How does a nanobody grip a surface that is part grease and part charge? Our target, a putative transcriptional regulator from Mycolicibacterium brisbanense, offers helices with exposed aromatic rings, flanked by charged side chains and a proline-rich loop. Every structure and outcome here is a computed prediction, and none comes from an assay.

The target: MSAYPGIVRAPIPDAGATLAAAMLPRVDELAQVLVDRIRDNIEVYRSDDVVPPDDLYTSCRTNLEFMIRHVAHEPWLDLDAPRQTGRRRAEQGVPLAMVQTAFRHSFACMWEMIVTEAARTDTGHRR

The starting nanobody: QVQLVESGGGLVQAGGSLRLSCAASGSTFNINSMGWYRQAPGKQRELVAVIFRSGSTVYADSVEGRSTISSDNAKNTVYLQLSSLKPEDTAVYYCNAVDMDEDEGFEFYFYWGQGTQVTVSS

Folding the sequences together gives this model.
């Protein structure tokens, strides 16, 4: 099933712990940004009947934390979080194509967030 | 598999300008971002600039206002224009591409070039 994301490899290994320290305190805020982006781009997620708002938020937060910690190379990372989300959307009746679209949008957004913070961490706070 | 071919590095006088190019070739799924990192002697590799498929850009503070990243998405090529160059910009510049495999569970693949030397003389 291509709806279940694989393992993400960190692109900036030397700054991973610093990046996580900067982003994790903001994870609740950033997760809401992801919720808003998914709902803005994918109609099935705008309906509360298919994926409840709390459920979407929890999944976004969990997957964002997964990605941030993966970039930090933390040993306690839950490598199954994106796969669990995909299985849950299938159980809720989200069409496979829409699950894939949501992951594409959310991971692209997460990657942009990570790169943005890396640009600030490497030049602003480390000096 | 993706290969990154960098060009445009070299020796330039302080205050001058340089344009780096990086072309991604090979089998790609969906390149999400391309960008430039640099590593000066005795320093860690640092982000310089990244452009996303959306057209959004990110710049490190050290080059903001002196650099422009742009892309030709049809050719999977990214360009970095550096101006007002300083001796502190001397580094090996590495191209990066992030490719996303939508068909295999959304795996992210990170590719790096071999690097191109930029040397800024006073």

Numbering is sequential along each chain, not by an antibody scheme. A script picks swaps in the binder, and each mutant is compared with the best design so far, the reference.

## Mutant 1

We begin with V98A/G105L in CDR3. V98 rests on target W111, and G105 makes a backbone hydrogen bond with target G6. Predicted affinity is essentially unchanged, so we keep the start. Alanine still reaches W111, while leucine gives up the bond and grazes target R83. New contacts in the shifted pose may compensate.

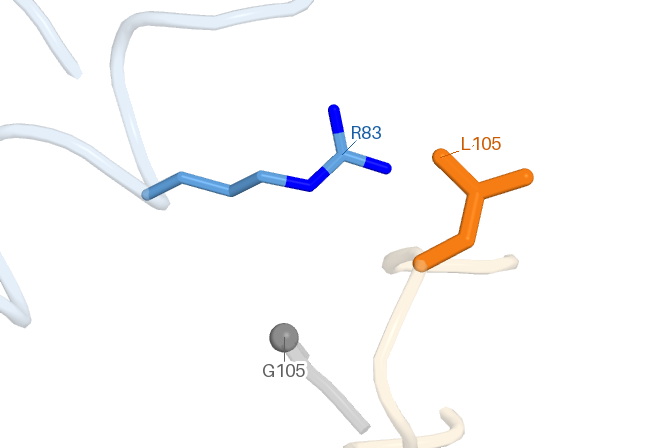
G105L near target R83, with the old binder laid onto the new pose; old side chains are gray, new ones orange and target residues blue. Throughout, dashed lines are the polar contacts of just the one model drawn; the text counts only contacts that most of the models share.

## Mutant 2

Next comes F108V/F110Y, also in CDR3. F108 touches target V8 and F107; F110 touches target V8, P11 and W111. This mutant scores above the start and becomes the reference. Valine meets target Y4 and F107, and tyrosine meets I7, P11 and W111. The pose moves, bringing binder N32 and V98 against target F107, so better overall seating may be the reason.

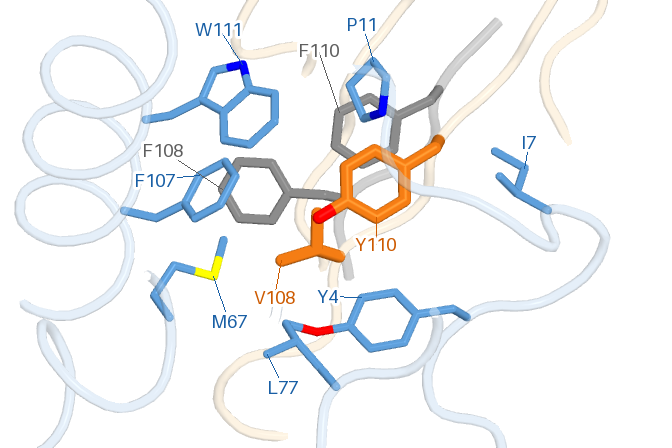
F108V/F110Y among target Y4, I7, P11, F107 and W111.

## Mutant 3

Now V50W/F52M/E104Y. In CDR2, V50 contacts target V115, and F52 spans target W111, E112 and V115; binder E104 has no steady partner. Predicted affinity decreases sharply. No reliable pose emerges, so crowding by the tryptophan is only a guess.

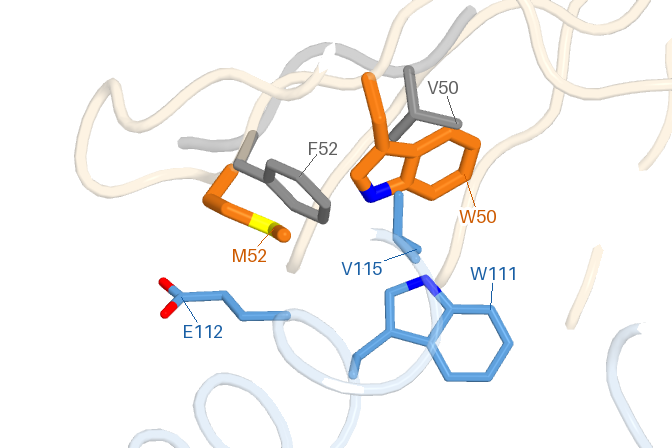
V50W/F52M beside target W111, E112 and V115.

## Mutant 4

F52L/E107G replaces that same ring, along with a CDR3 glutamate that brushes target S2 and A3. The mutant is predicted to bind far worse. The binder shifts, and leucine retains only target E112. Lost hydrophobic cover probably matters, though glycine could also loosen the loop.

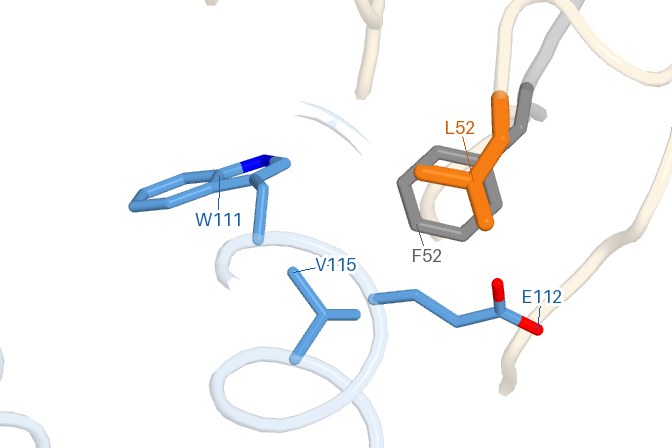
F52L with target W111, E112 and V115.

## Mutant 5

In F52M/G105L, the ring over target W111 changes along with a glycine that now lacks a steady contact. The result is a poorer predicted binder. Methionine keeps the ring's partners and leucine reaches target F103, so contacts alone don't explain it. Perhaps a flexible chain fits this helix less well than a flat ring.

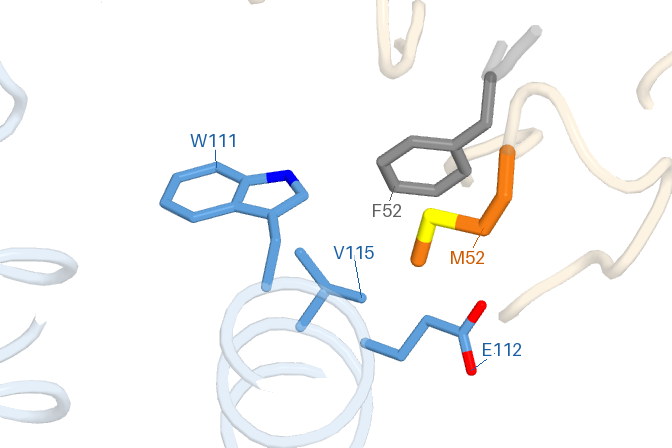
F52M against target W111, E112 and V115.

## Mutant 6

Consider S56R/V98L. S56, in CDR2, skims target E112, while V98 lies against target F107 and W111. The pair scores below the reference. Arginine forms a salt bridge with E112 but approaches the like charge of target R37. Leucine loses F107 as the pose moves. Either repulsion or extra bulk could be responsible.

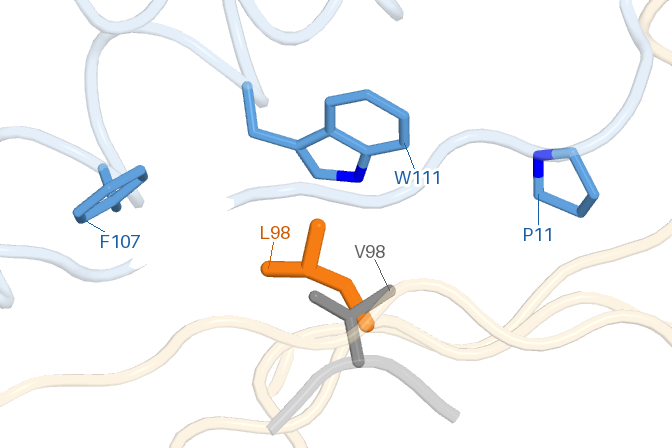
V98L near target P11, F107 and W111.

## Mutant 7

V98L/M100Y/Y109W enlarges three CDR3 residues. V98 touches target F107 and W111, M100 touches target F103, R104 and F107, and Y109 grazes target P5 and I7. Predicted affinity falls steeply. Leucine keeps its partners, tyrosine loses F103, and tryptophan finds target R9. Binder Y110 leaves target P11, suggesting that the added bulk displaces the loop.

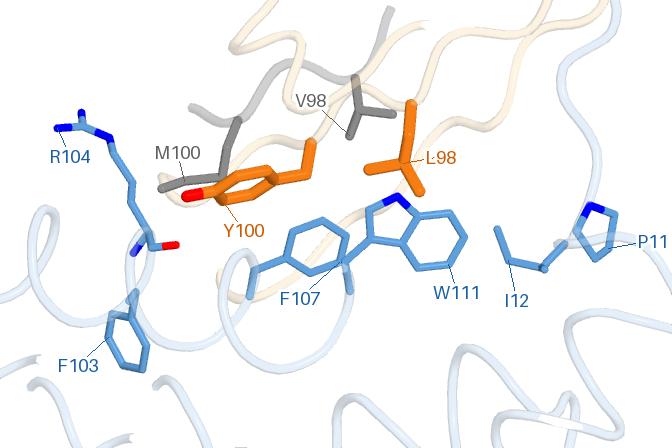
V98L/M100Y with target P11, F103, R104, F107 and W111.

## Mutant 8

Take M100Q/V108F/Y110M. M100 lies on target F103, R104 and F107, V108 on target Y4 and F107, and Y110 on target I7, P11 and W111. This combination is predicted to bind better, and it becomes our reference.

Glutamine hydrogen-bonds to the backbone of target R104. The restored F108 nestles among target V8, M67, F107 and W111, while methionine keeps only W111. In the new pose, binder E102 also bonds to R104, and binder E104 and E107 form salt bridges with target R83. A well-seated ring with polar anchors nearby is a plausible explanation, but no swap earns the credit alone.

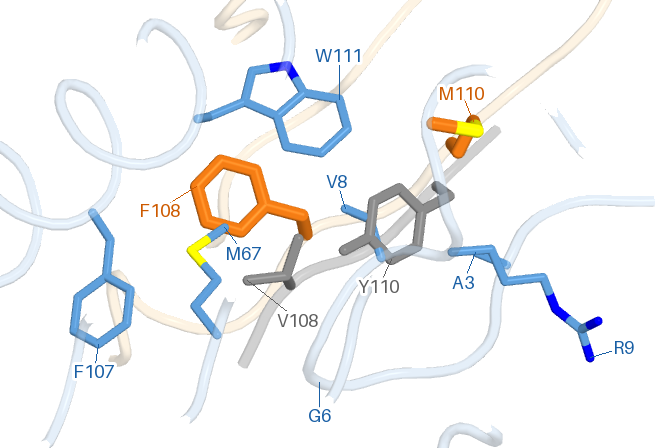
V108F/Y110M among target V8, M67, F107 and W111.

## Mutant 9

With S56R/E104Y/M110Y, we change a serine near target E112, a glutamate paired with target R83, and the methionine on target W111. The mutant scores far below the reference. Arginine bonds to target T116, Y104 meets target F103, and Y110 meets target I12 and W111. The shifted pose loses the R83 salt bridges and binder S54's bond to E112, a likely cost.

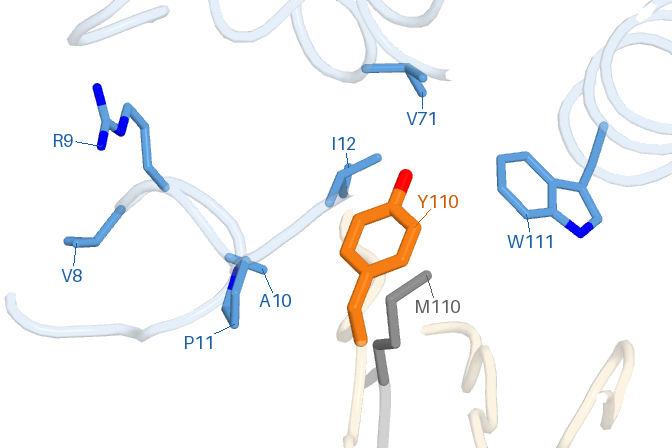
M110Y near target P11, I12 and W111.

## Mutant 10

F29S/E104Y/M110Y again replaces those partners of target R83 and W111, now with a CDR1 residue that has no steady contact. Predicted affinity decreases. Serine stays clear of the target, and Y110 spreads over target V8 through P11 and W111. Y104 makes only glancing contacts, so the extra packing may not repay the lost salt bridge.

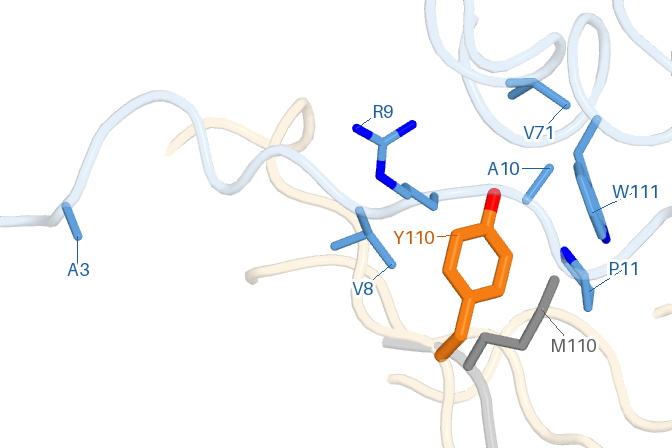
M110Y beside target V8, R9, A10, P11 and W111.

## Mutant 11

In Y59F/G105D, Y59 of CDR2 just reaches target A119, and G105 skims target F103, R104 and F107. We get a much poorer predicted binder. Neither replacement finds a firm partner. Binder E102 loses its bond to target R104, binder E107 its salt bridge, and F108 its contact with target V8. Aspartate may disturb an already acidic loop.

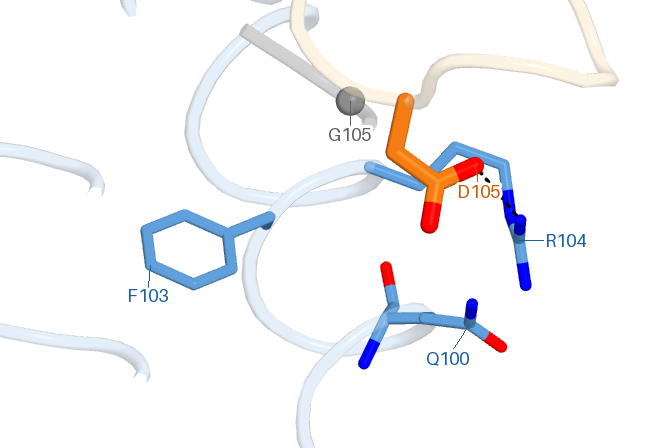
G105D near target Q100, F103 and R104.

## Mutant 12

G105T/Y111T changes that lightly touching glycine and a CDR3 tyrosine with no steady partner. This one is predicted to bind worse. T105 rests on target F103, and T111 brushes target V8 and R9. Again the salt bridge from binder E107 and F108's contact with V8 disappear, hinting that this loop shape favors glycine.

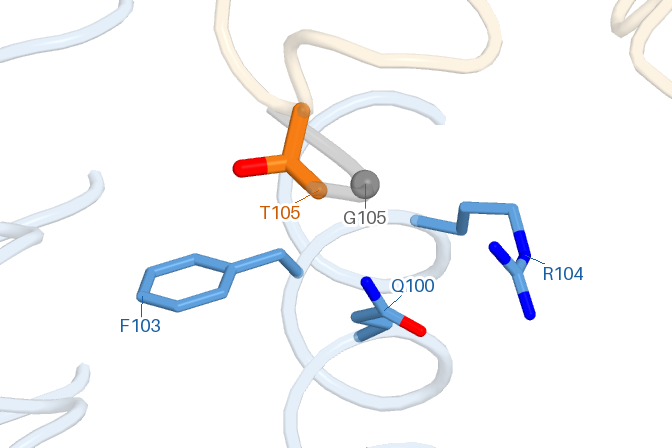
G105T beside target Q100, F103 and R104.

## Mutant 13

Here is S54Y/G105R. S54, in CDR2, hydrogen-bonds to target E112, and G105 sits lightly by target F103, R104 and F107. The mutant scores below the reference. Tyrosine lands on target H105 and A108, while binder S56 takes over the E112 bond. Arginine presses against target R83, and repulsion may explain why the pose shifts and CDR3 loses polar anchors.

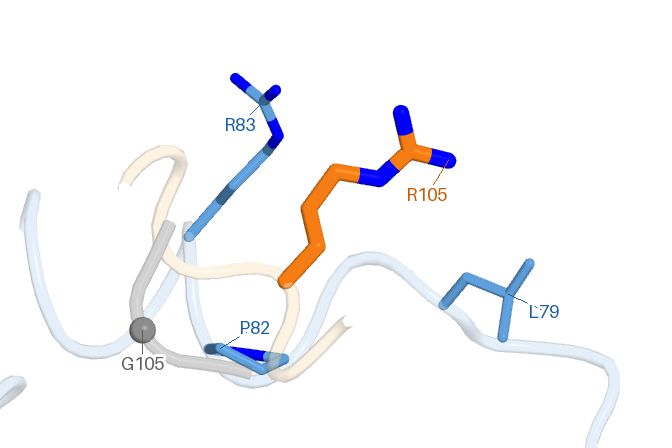
G105R near target L79, P82 and R83, with the old binder laid onto the new pose.

## Mutant 14

Now F52Y/E104Q/Y109R. F52 covers target W111, E112 and V115, binder E104 pairs with target R83, and Y109 leans on target Y4 and P5. Predicted affinity drops a long way. The model cannot place this mutant with confidence, so we cannot tell whether the added hydroxyl or the altered charges are responsible.

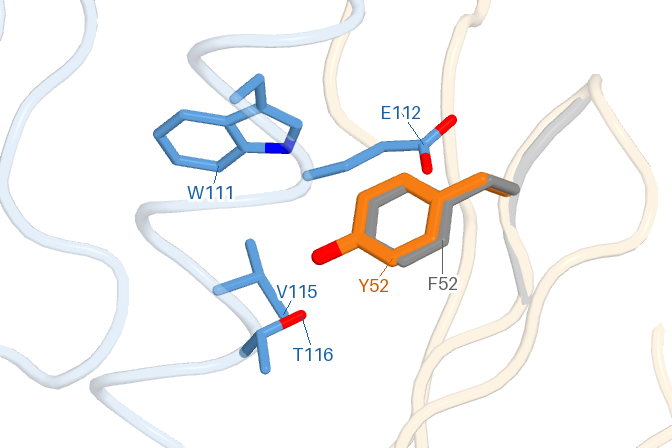
F52Y with target W111, E112, V115 and T116, the mutant laid onto the reference pose.

## Mutant 15

In Y59F/F108P/Y109N, Y59 grazes target A119, F108 contacts target V8, M67, F107 and W111, and Y109 contacts target Y4 and P5. The mutant scores about level with the reference, which stays. F59 still grazes A119, proline trades V8 for target V71, and asparagine has no steady partner. Several polar anchors vanish, but fresh packing on target F107 and V115 may offset them.

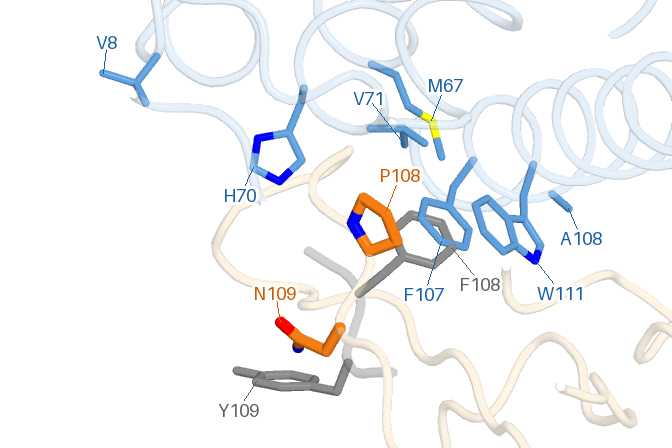
F108P/Y109N near target V8, M67, V71, F107 and W111.

## What this target wants

The best design is mutant 8: QVQLVESGGGLVQAGGSLRLSCAASGSTFNINSMGWYRQAPGKQRELVAVIFRSGSTVYADSVEGRSTISSDNAKNTVYLQLSSLKPEDTAVYYCNAVDQDEDEGFEFYMYWGQGTQVTVSS

It differs from the start only by M100Q/F110M and is predicted to bind far better, with a moderately confident interface.

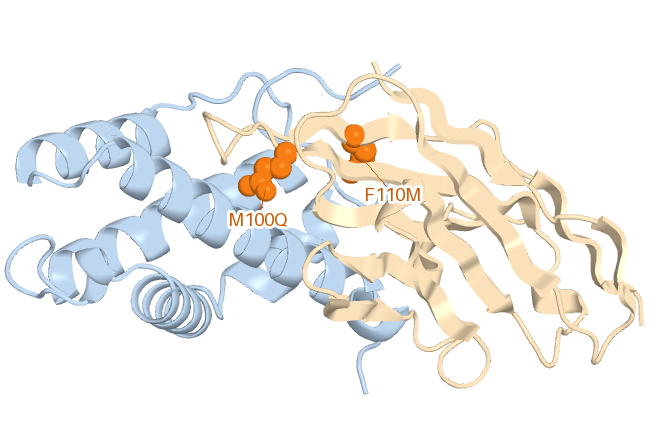
The final complex, with the target pale blue, the binder pale orange and side chains that differ from the start as orange spheres.

The predictions favor hydrophobic cover over target F107, W111 and V115. On the binder, that means phenylalanine at 52, compact valines at 50 and 98, and nonpolar side chains at 108 and 110. The best pairing there is F108 with M110, though position 108 also accommodates valine or proline in other combinations.

Around that core, they favor polar partners: binder S33 for target W111, S54 for target E112, Q100 and E102 for target R104, and glutamates at 104 and 107 for target R83.

They disfavor replacing binder F52 or E104, leucine at 98, arginine at 56, and a charged or branched polar residue in place of G105. These swaps all come in combinations, so each warning is an inference.